The target is a DinB family protein from Phaeodactylibacter sp.: MKTTQLISELQTTVQGIIETVEAEILPLNKAALNWKPAPEAWSILECFEHLNRYNRFYNAELERALARSARPATFQPGWLGNYFVQSISPGNTKPMKTMKHLNPLGSKLGVKVLEEFLAHQRHLLELLGKAKGANLNQRLVKVEILPLLRLKTGDAFRFVVAHEQRHLQQAIRLKGGGADTVDAVDTVDSIDAVDTIDAVDSGQ

The starting binder is a nanobody (VHH): QVQLQESGGGLVQAGGSLRLSCVASGRTDPPEQTVWFRQAPGKERKFVAAITDRGTGYAESVKGRFTISRDNAKNTVHLQMNSLKPEDTAVYYCHSQYPNSDPDYWGKGTQVTVSS

Backbone model:
């Protein structure tokens, strides 16, 4: 895939995420935003707090990676990058365990969560603009759940955006608060999956 | 021209141990990272363990039972597998990445079969 095509597609996707949140999530009242189908499931606000925790880490990592980048080259997706992207893509219905510090469950949340999320998306669009001048093949971005590994900068962008698409779809399904439907593709459907990638920092 | 060769697989009873090795040839420098994956019949490859200069990491399903280590003098990475379970039955692959933008390297895999 051409680097310019990748960046343009990611920018369009992030812009669509912003528009969807503004049109369909932001107008919801506090009861709808905090509604849960079960005590162990996530509310809409918890979905966005989870994304904010990822954005706080990855937007910083991406900014550092772009500042260190060599001149642009044609992007080639890495196998490890594809593995992570597929694991968290919206089409993957397999339950996944969320690490404790990334699990929003039990947080006291207000509408400022959505304001923070939108600010992170505007920052991400700026970073995607800077990515046009970067070598996206350099392995410069830490994997949050497995910090000893590095992803290509381009694969990290792909991962962040795919992860946001997954949880936006989850949040949209929750809009019907008190409806009869249960999200069948919820990645954090309150069932802990033990067959996930786990990080154990050796401290070395 | 880098070649990865796994060894040490076989048939073992539940509760037993195996030690896998991944030997790299065609280079004398160590890889930047080495990851073990496994693939059960009819399933996708799944992460097992990783080692870099920054440390080690494990899938939750193997944590406390498996230990990854390396011997750079022999250009070899090991996976010590203890307390084996039937669900550990798979082909185990090593995967290595070197510092440049070269493609990833894979071994051909070694079969591990754990009988109940």

The site combines a helical patch (target W79, L80 and Y83), a hydrophobic loop (target L146 to L149) and nearby polar residues, including target N137, R139 and R150. At the start, the nanobody's framework residues F37, F47 and W106 cover the helical patch, CDR1 and CDR2 meet the loop, and CDR3 reaches target R139. Numbering runs sequentially along each chain and follows no antibody scheme.

All structures and outcomes here are computed, and none has been confirmed by experiment. Each design makes one replacement in the baseline, the best binder so far, which is initially the starting sequence.

## Design 1: T52W

T52W, in CDR2, is predicted to weaken binding greatly. The threonine rests against target L148, while the tryptophan variant cannot be placed on the target with confidence. The indole may be too big for the space beside the loop, though there are no reliable new contacts to confirm this.

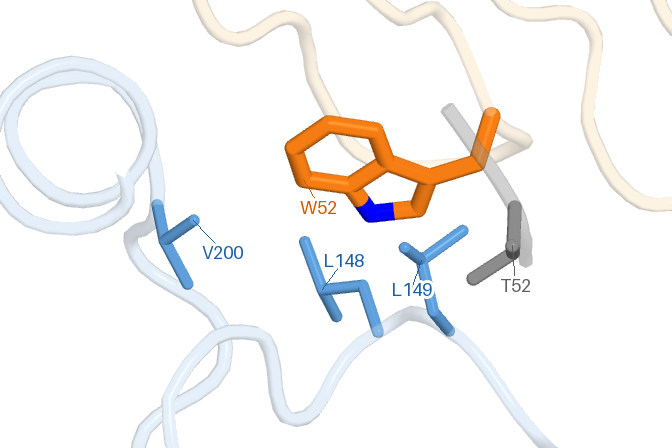
T52W beside target L148, L149 and V200, with the old side chain in gray, the new one in orange and target residues in blue. Throughout, dashed lines are the polar contacts of just the one model drawn; only those that persist from model to model count as bonds in the text.

## Design 2: R54S

Predicted binding is weaker with R54S, also in CDR2. The arginine lies against target L148 and R150 and forms a hydrogen bond with the L148 backbone. Serine gives up these contacts and only grazes target S202. They appear to be worth more than any relief from removing a positive charge near target R150.

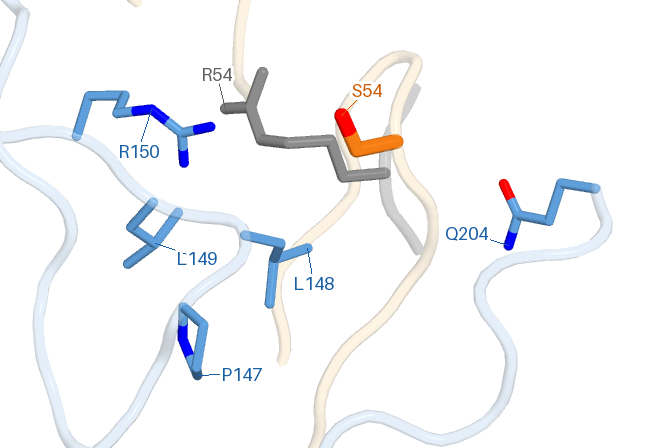
R54S with target P147, L148, L149 and R150.

## Design 3: R54L

R54L is a predicted loss as well. Leucine keeps contact with target L148, but it has no side-chain donor for the hydrogen bond and no longer leans on target R150. Together with the serine result, this suggests that the position benefits from arginine's combination of reach and a polar tip.

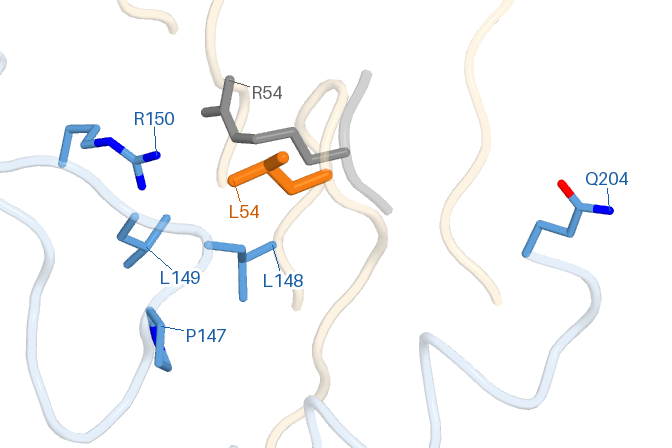
R54L with target P147, L148, L149 and R150.

## Design 4: A50W

A50W, in CDR2, is predicted to be neutral, so the baseline keeps its alanine. That alanine touches target L149, and tryptophan reaches both L149 and L146 as the binder shifts.

The move brings binder Q33 against target R150, binder F47 against target L80 and binder H95 against target W79. In exchange, target Y83 loses its contact with binder F37 and its hydrogen bond to the backbone of binder F47, while binder T52 leaves target L148. The gains and losses seem to cancel.

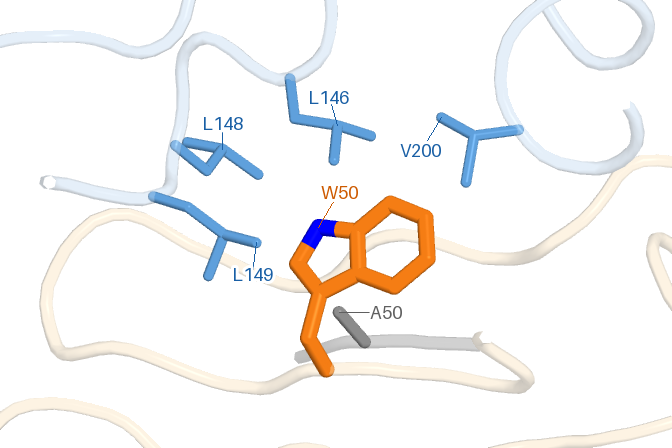
A50W near target L146, L148, L149 and V200.

## Design 5: I51N

I51N is predicted to be harmful. This CDR2 isoleucine only brushes target L148, and asparagine makes no consistent target contact, so direct contacts do little to explain the result. The binder does shift, perhaps because the hydrophobic side chain helps hold CDR2 in shape.

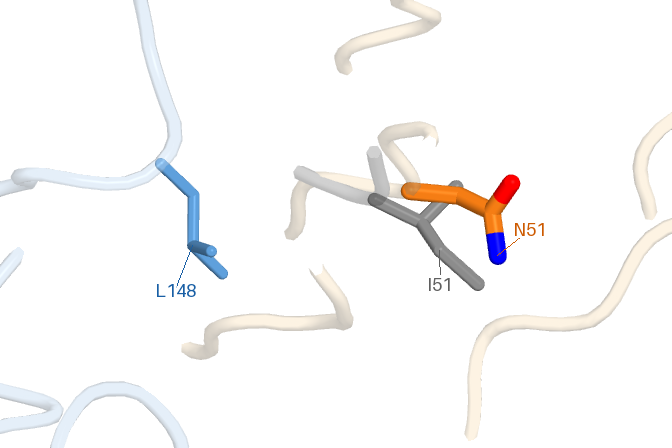
I51N next to target L148.

## Design 6: Q33Y

In CDR1, Q33Y is predicted to weaken binding. Glutamine and tyrosine both sit against target L149. Elsewhere, binder D104 gains contact with target W79, while binder R54 stops resting on target R150. The ring finds no new partner of its own, and it may disturb the fit along the loop.

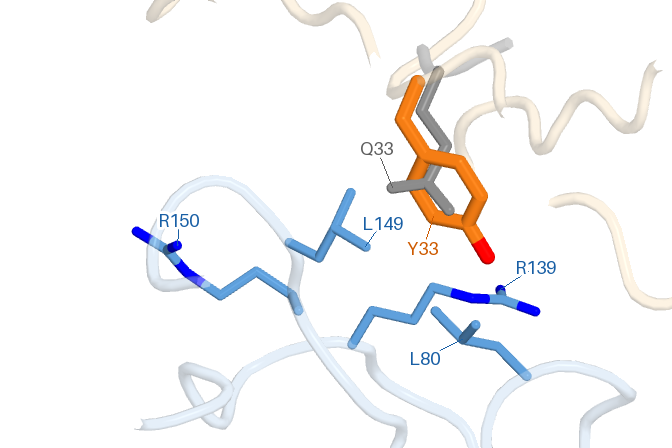
Q33Y among target L80, R139, L149 and R150.

## Design 7: T52V

T52V brings a large predicted loss. Threonine's contact with target L148 gives way to a complex with no dependable arrangement. Valine is almost the same size and shape as threonine, with a methyl where the hydroxyl was. Bulk alone therefore cannot explain both replacements at this position, and the hydroxyl probably matters.

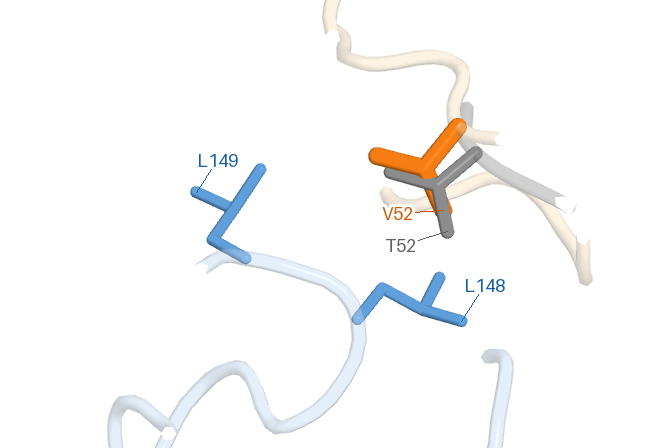
T52V beside target L148 and L149.

## Design 8: G57Y

G57Y, in CDR2, is predicted to be strongly deleterious. The glycine lies in faint contact with target L146 and L148, and with tyrosine the binder's placement becomes uncertain. Glycine may let the two surfaces approach closely, or allow a backbone shape that tyrosine resists.

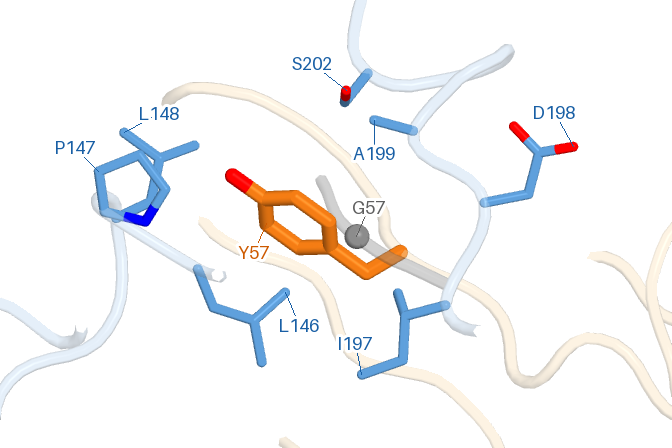
G57Y with target L146, P147, L148 and I197.

## Design 9: Q97T

Q97T, in CDR3, is predicted to strengthen binding, and this design becomes the baseline. Both side chains lie against target R139, so the contact itself does not explain the gain. The binder shifts, and the shorter threonine may let it settle more favorably.

In this new baseline, binder T52 forms a hydrogen bond with the backbone of target L148, and binder Q33 forms one with the backbone of target R150.

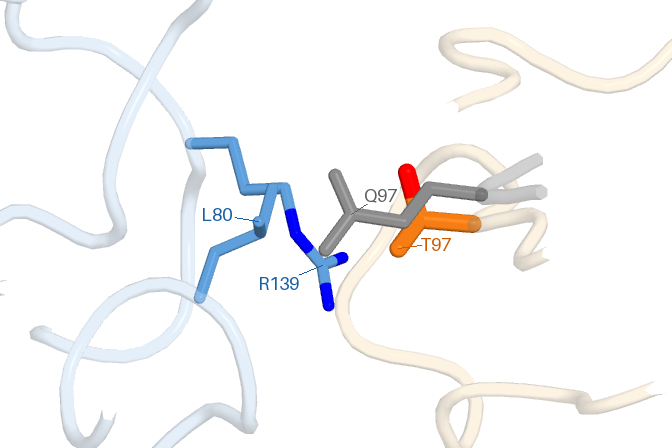
Q97T near target L80 and R139.

## Design 10: G55E

With G55E added in CDR2, predicted binding is much weaker than for the Q97T baseline. Glycine hardly meets target L148, whereas glutamate presses against it and forms a hydrogen bond with target Q204. But the binder moves: its T52 and R54 both lose their hydrogen bonds to the target L148 backbone, and R54 no longer nestles against that leucine. The new contacts apparently displace more valuable ones.

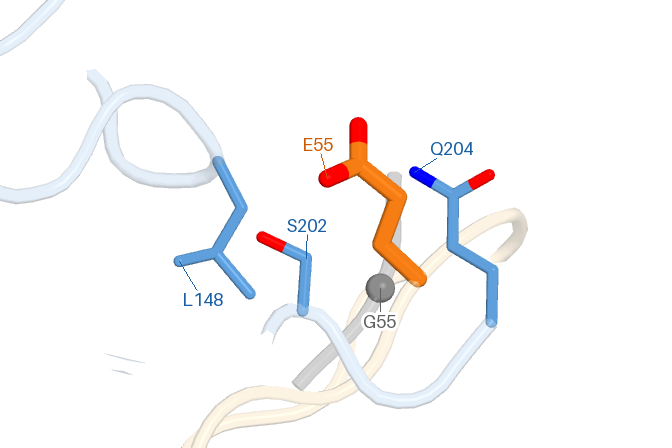
G55E with target L148, S202 and Q204.

## Design 11: Q33W

Q33W is predicted to be very harmful. In the baseline, glutamine touches target L149 and bonds to the backbone of target R150. The tryptophan variant has no trustworthy bound position. As with tyrosine, a rigid ring seems a poor substitute for a slim, flexible side chain ending in an amide.

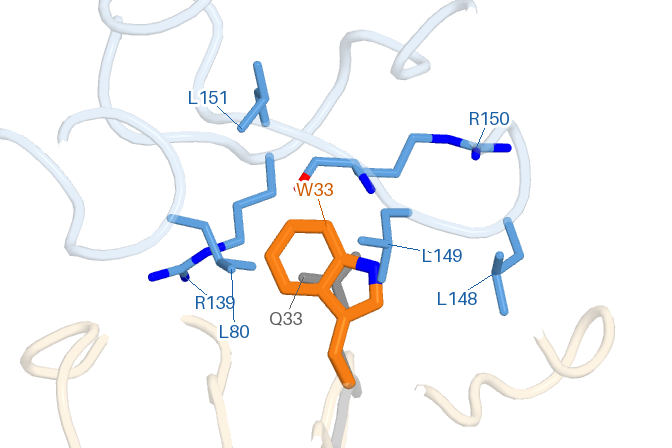
Q33W, laid onto the earlier design's pose, with target L80, R139, L149 and R150.

## Design 12: T52S

T52S is a predicted gain and joins Q97T in the baseline. Serine keeps the hydrogen bond to the backbone of target L148 while shedding threonine's close packing with that residue.

One reading fits all the replacements at this position: it needs a hydroxyl and has little room for anything else. Valine lacks the hydroxyl, tryptophan lacks it and adds bulk, and serine offers it in the smallest form.

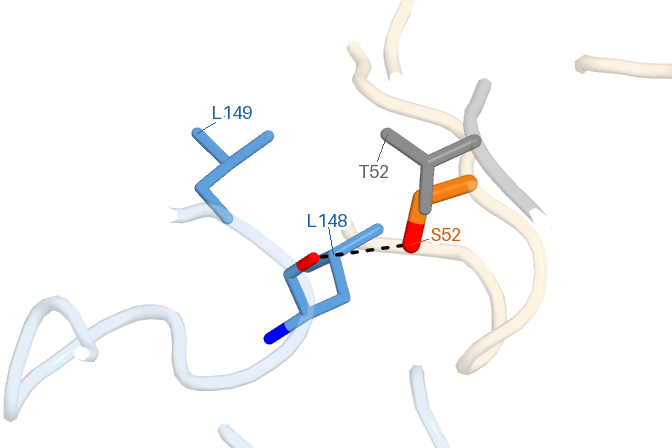
T52S beside target L148 and L149.

## Design 13: G55R

G55R is predicted to be deleterious. Glycine skims target L148 and V200, while arginine settles against L148, as does binder S52. Binder R54, however, loses both its packing and its hydrogen bond there, and its separation from the like charge of target R150 does not compensate.

Side chains of opposite charge at position 55 both dislodge R54. That points to crowding, or a need for glycine's flexibility, more than to electrostatics.

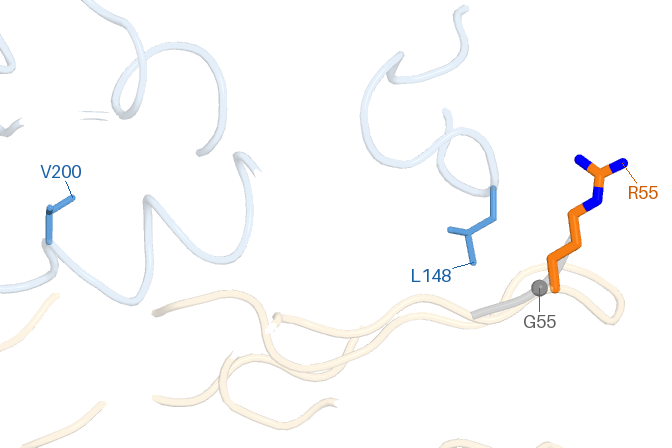
G55R near target L148 and V200.

## Design 14: Y98S

Y98S, in CDR3, is predicted to be harmless but brings no advantage, so it is not carried forward. Tyrosine and serine each make only marginal contact with target R139, suggesting that the ring contributes little to this interface.

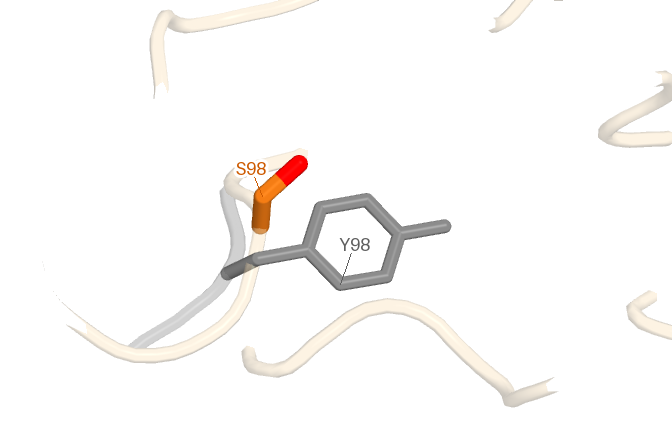
Y98S, with no target residue close enough to be drawn.

## Design 15: Q33V

Predicted binding is weaker with Q33V. Valine cannot make glutamine's hydrogen bond to the backbone of target R150, and it only just reaches target L148 and L149. Other contacts go too: binder F47 with target Y83, binder A50 with target L149, and the hydrogen bond from binder S52 to target L148. Since both smaller and larger side chains fare worse, glutamine's length and amide appear well matched to this spot.

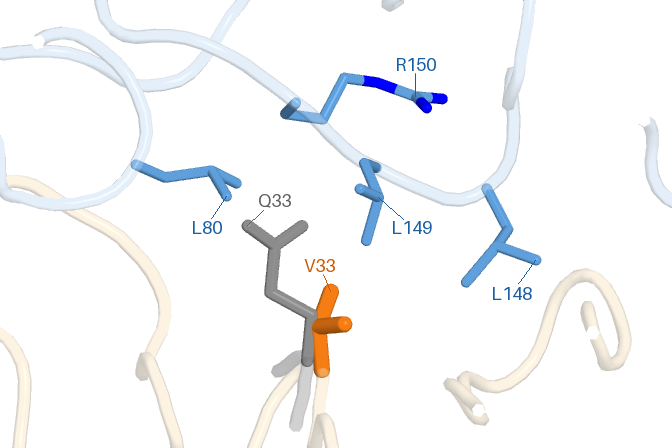
Q33V among target L80, L148, L149 and R150.

## Design 16: P103D

P103D, in CDR3, is predicted to be beneficial and enters the baseline. Proline has only glancing contact with target R139, whereas aspartate forms a hydrogen bond to it through the binder's backbone. Target R139 also gains a salt bridge with binder E32 and a hydrogen bond with the backbone of binder S101, and binder D102 takes over from S101 against target N137.

In return, binder D104 loses its salt bridge with target R139, and binder R54 loses its hydrogen bond to target L148. Removing proline's ring may free CDR3 to rearrange around the target arginine. The added negative charge could also suit this basic patch, although D103 makes no salt bridge itself.

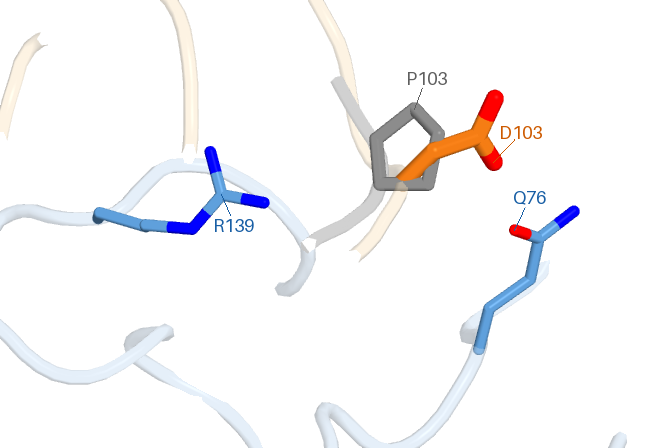
P103D with target Q76 and R139.

## Design 17: Y58F

Y58F, in CDR2, leaves predicted binding about the same, and the baseline keeps its tyrosine. That residue has no lasting contact with the target, and phenylalanine merely grazes target V194 and D195. The hydroxyl seems to matter little at this edge of the interface.

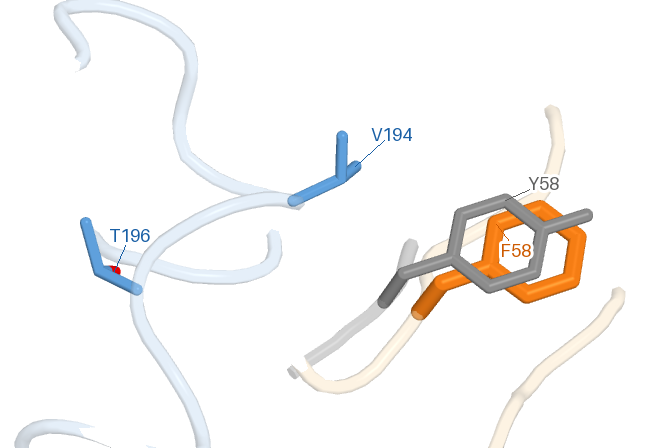
Y58F near target V194 and T196.

## What this target wants from a binder

The best design carries T52S, Q97T and P103D, and its predicted binding is much stronger than that of the starting nanobody, with a confidently modelled interface.

Its sequence is: QVQLQESGGGLVQAGGSLRLSCVASGRTDPPEQTVWFRQAPGKERKFVAAISDRGTGYAESVKGRFTISRDNAKNTVHLQMNSLKPEDTAVYYCHSTYPNSDDDYWGKGTQVTVSS

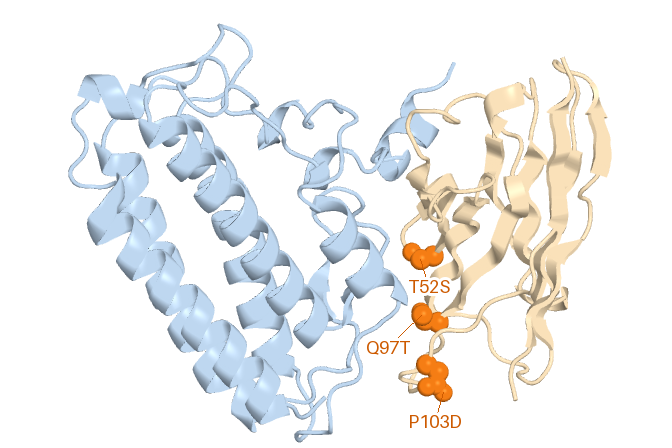
The final complex, with the target in pale blue, the binder in pale orange and the side chains changed by T52S, Q97T and P103D as orange spheres.

Along target L146 to R150, the predictions favor a close fit with polar groups that reach the target's backbone. That means a small hydroxyl at binder position 52, where serine does best, glutamine at 33 and the long arginine at 54. They also favor keeping isoleucine at 51 and glycine at 55 and 57.

Around target R139, they favor a compact threonine at binder position 97 and aspartate in place of proline at 103. In that arrangement, the CDR3 backbone and binder E32 engage the arginine. Target W79 and Y83 stay covered by the binder's aromatic F37, F47 and W106, although no replacement tests those positions.

The predictions argue against rings or valine at binder position 33, hydrophobic replacements at 52, shorter side chains at 54 and bulky residues in place of the CDR2 glycines at 55 and 57. The changes tried at 50, 58 and 98 are tolerated without gain. Beside target L148 especially, a new contact is expected to be a poor trade if it pushes neighboring binder residues out of place.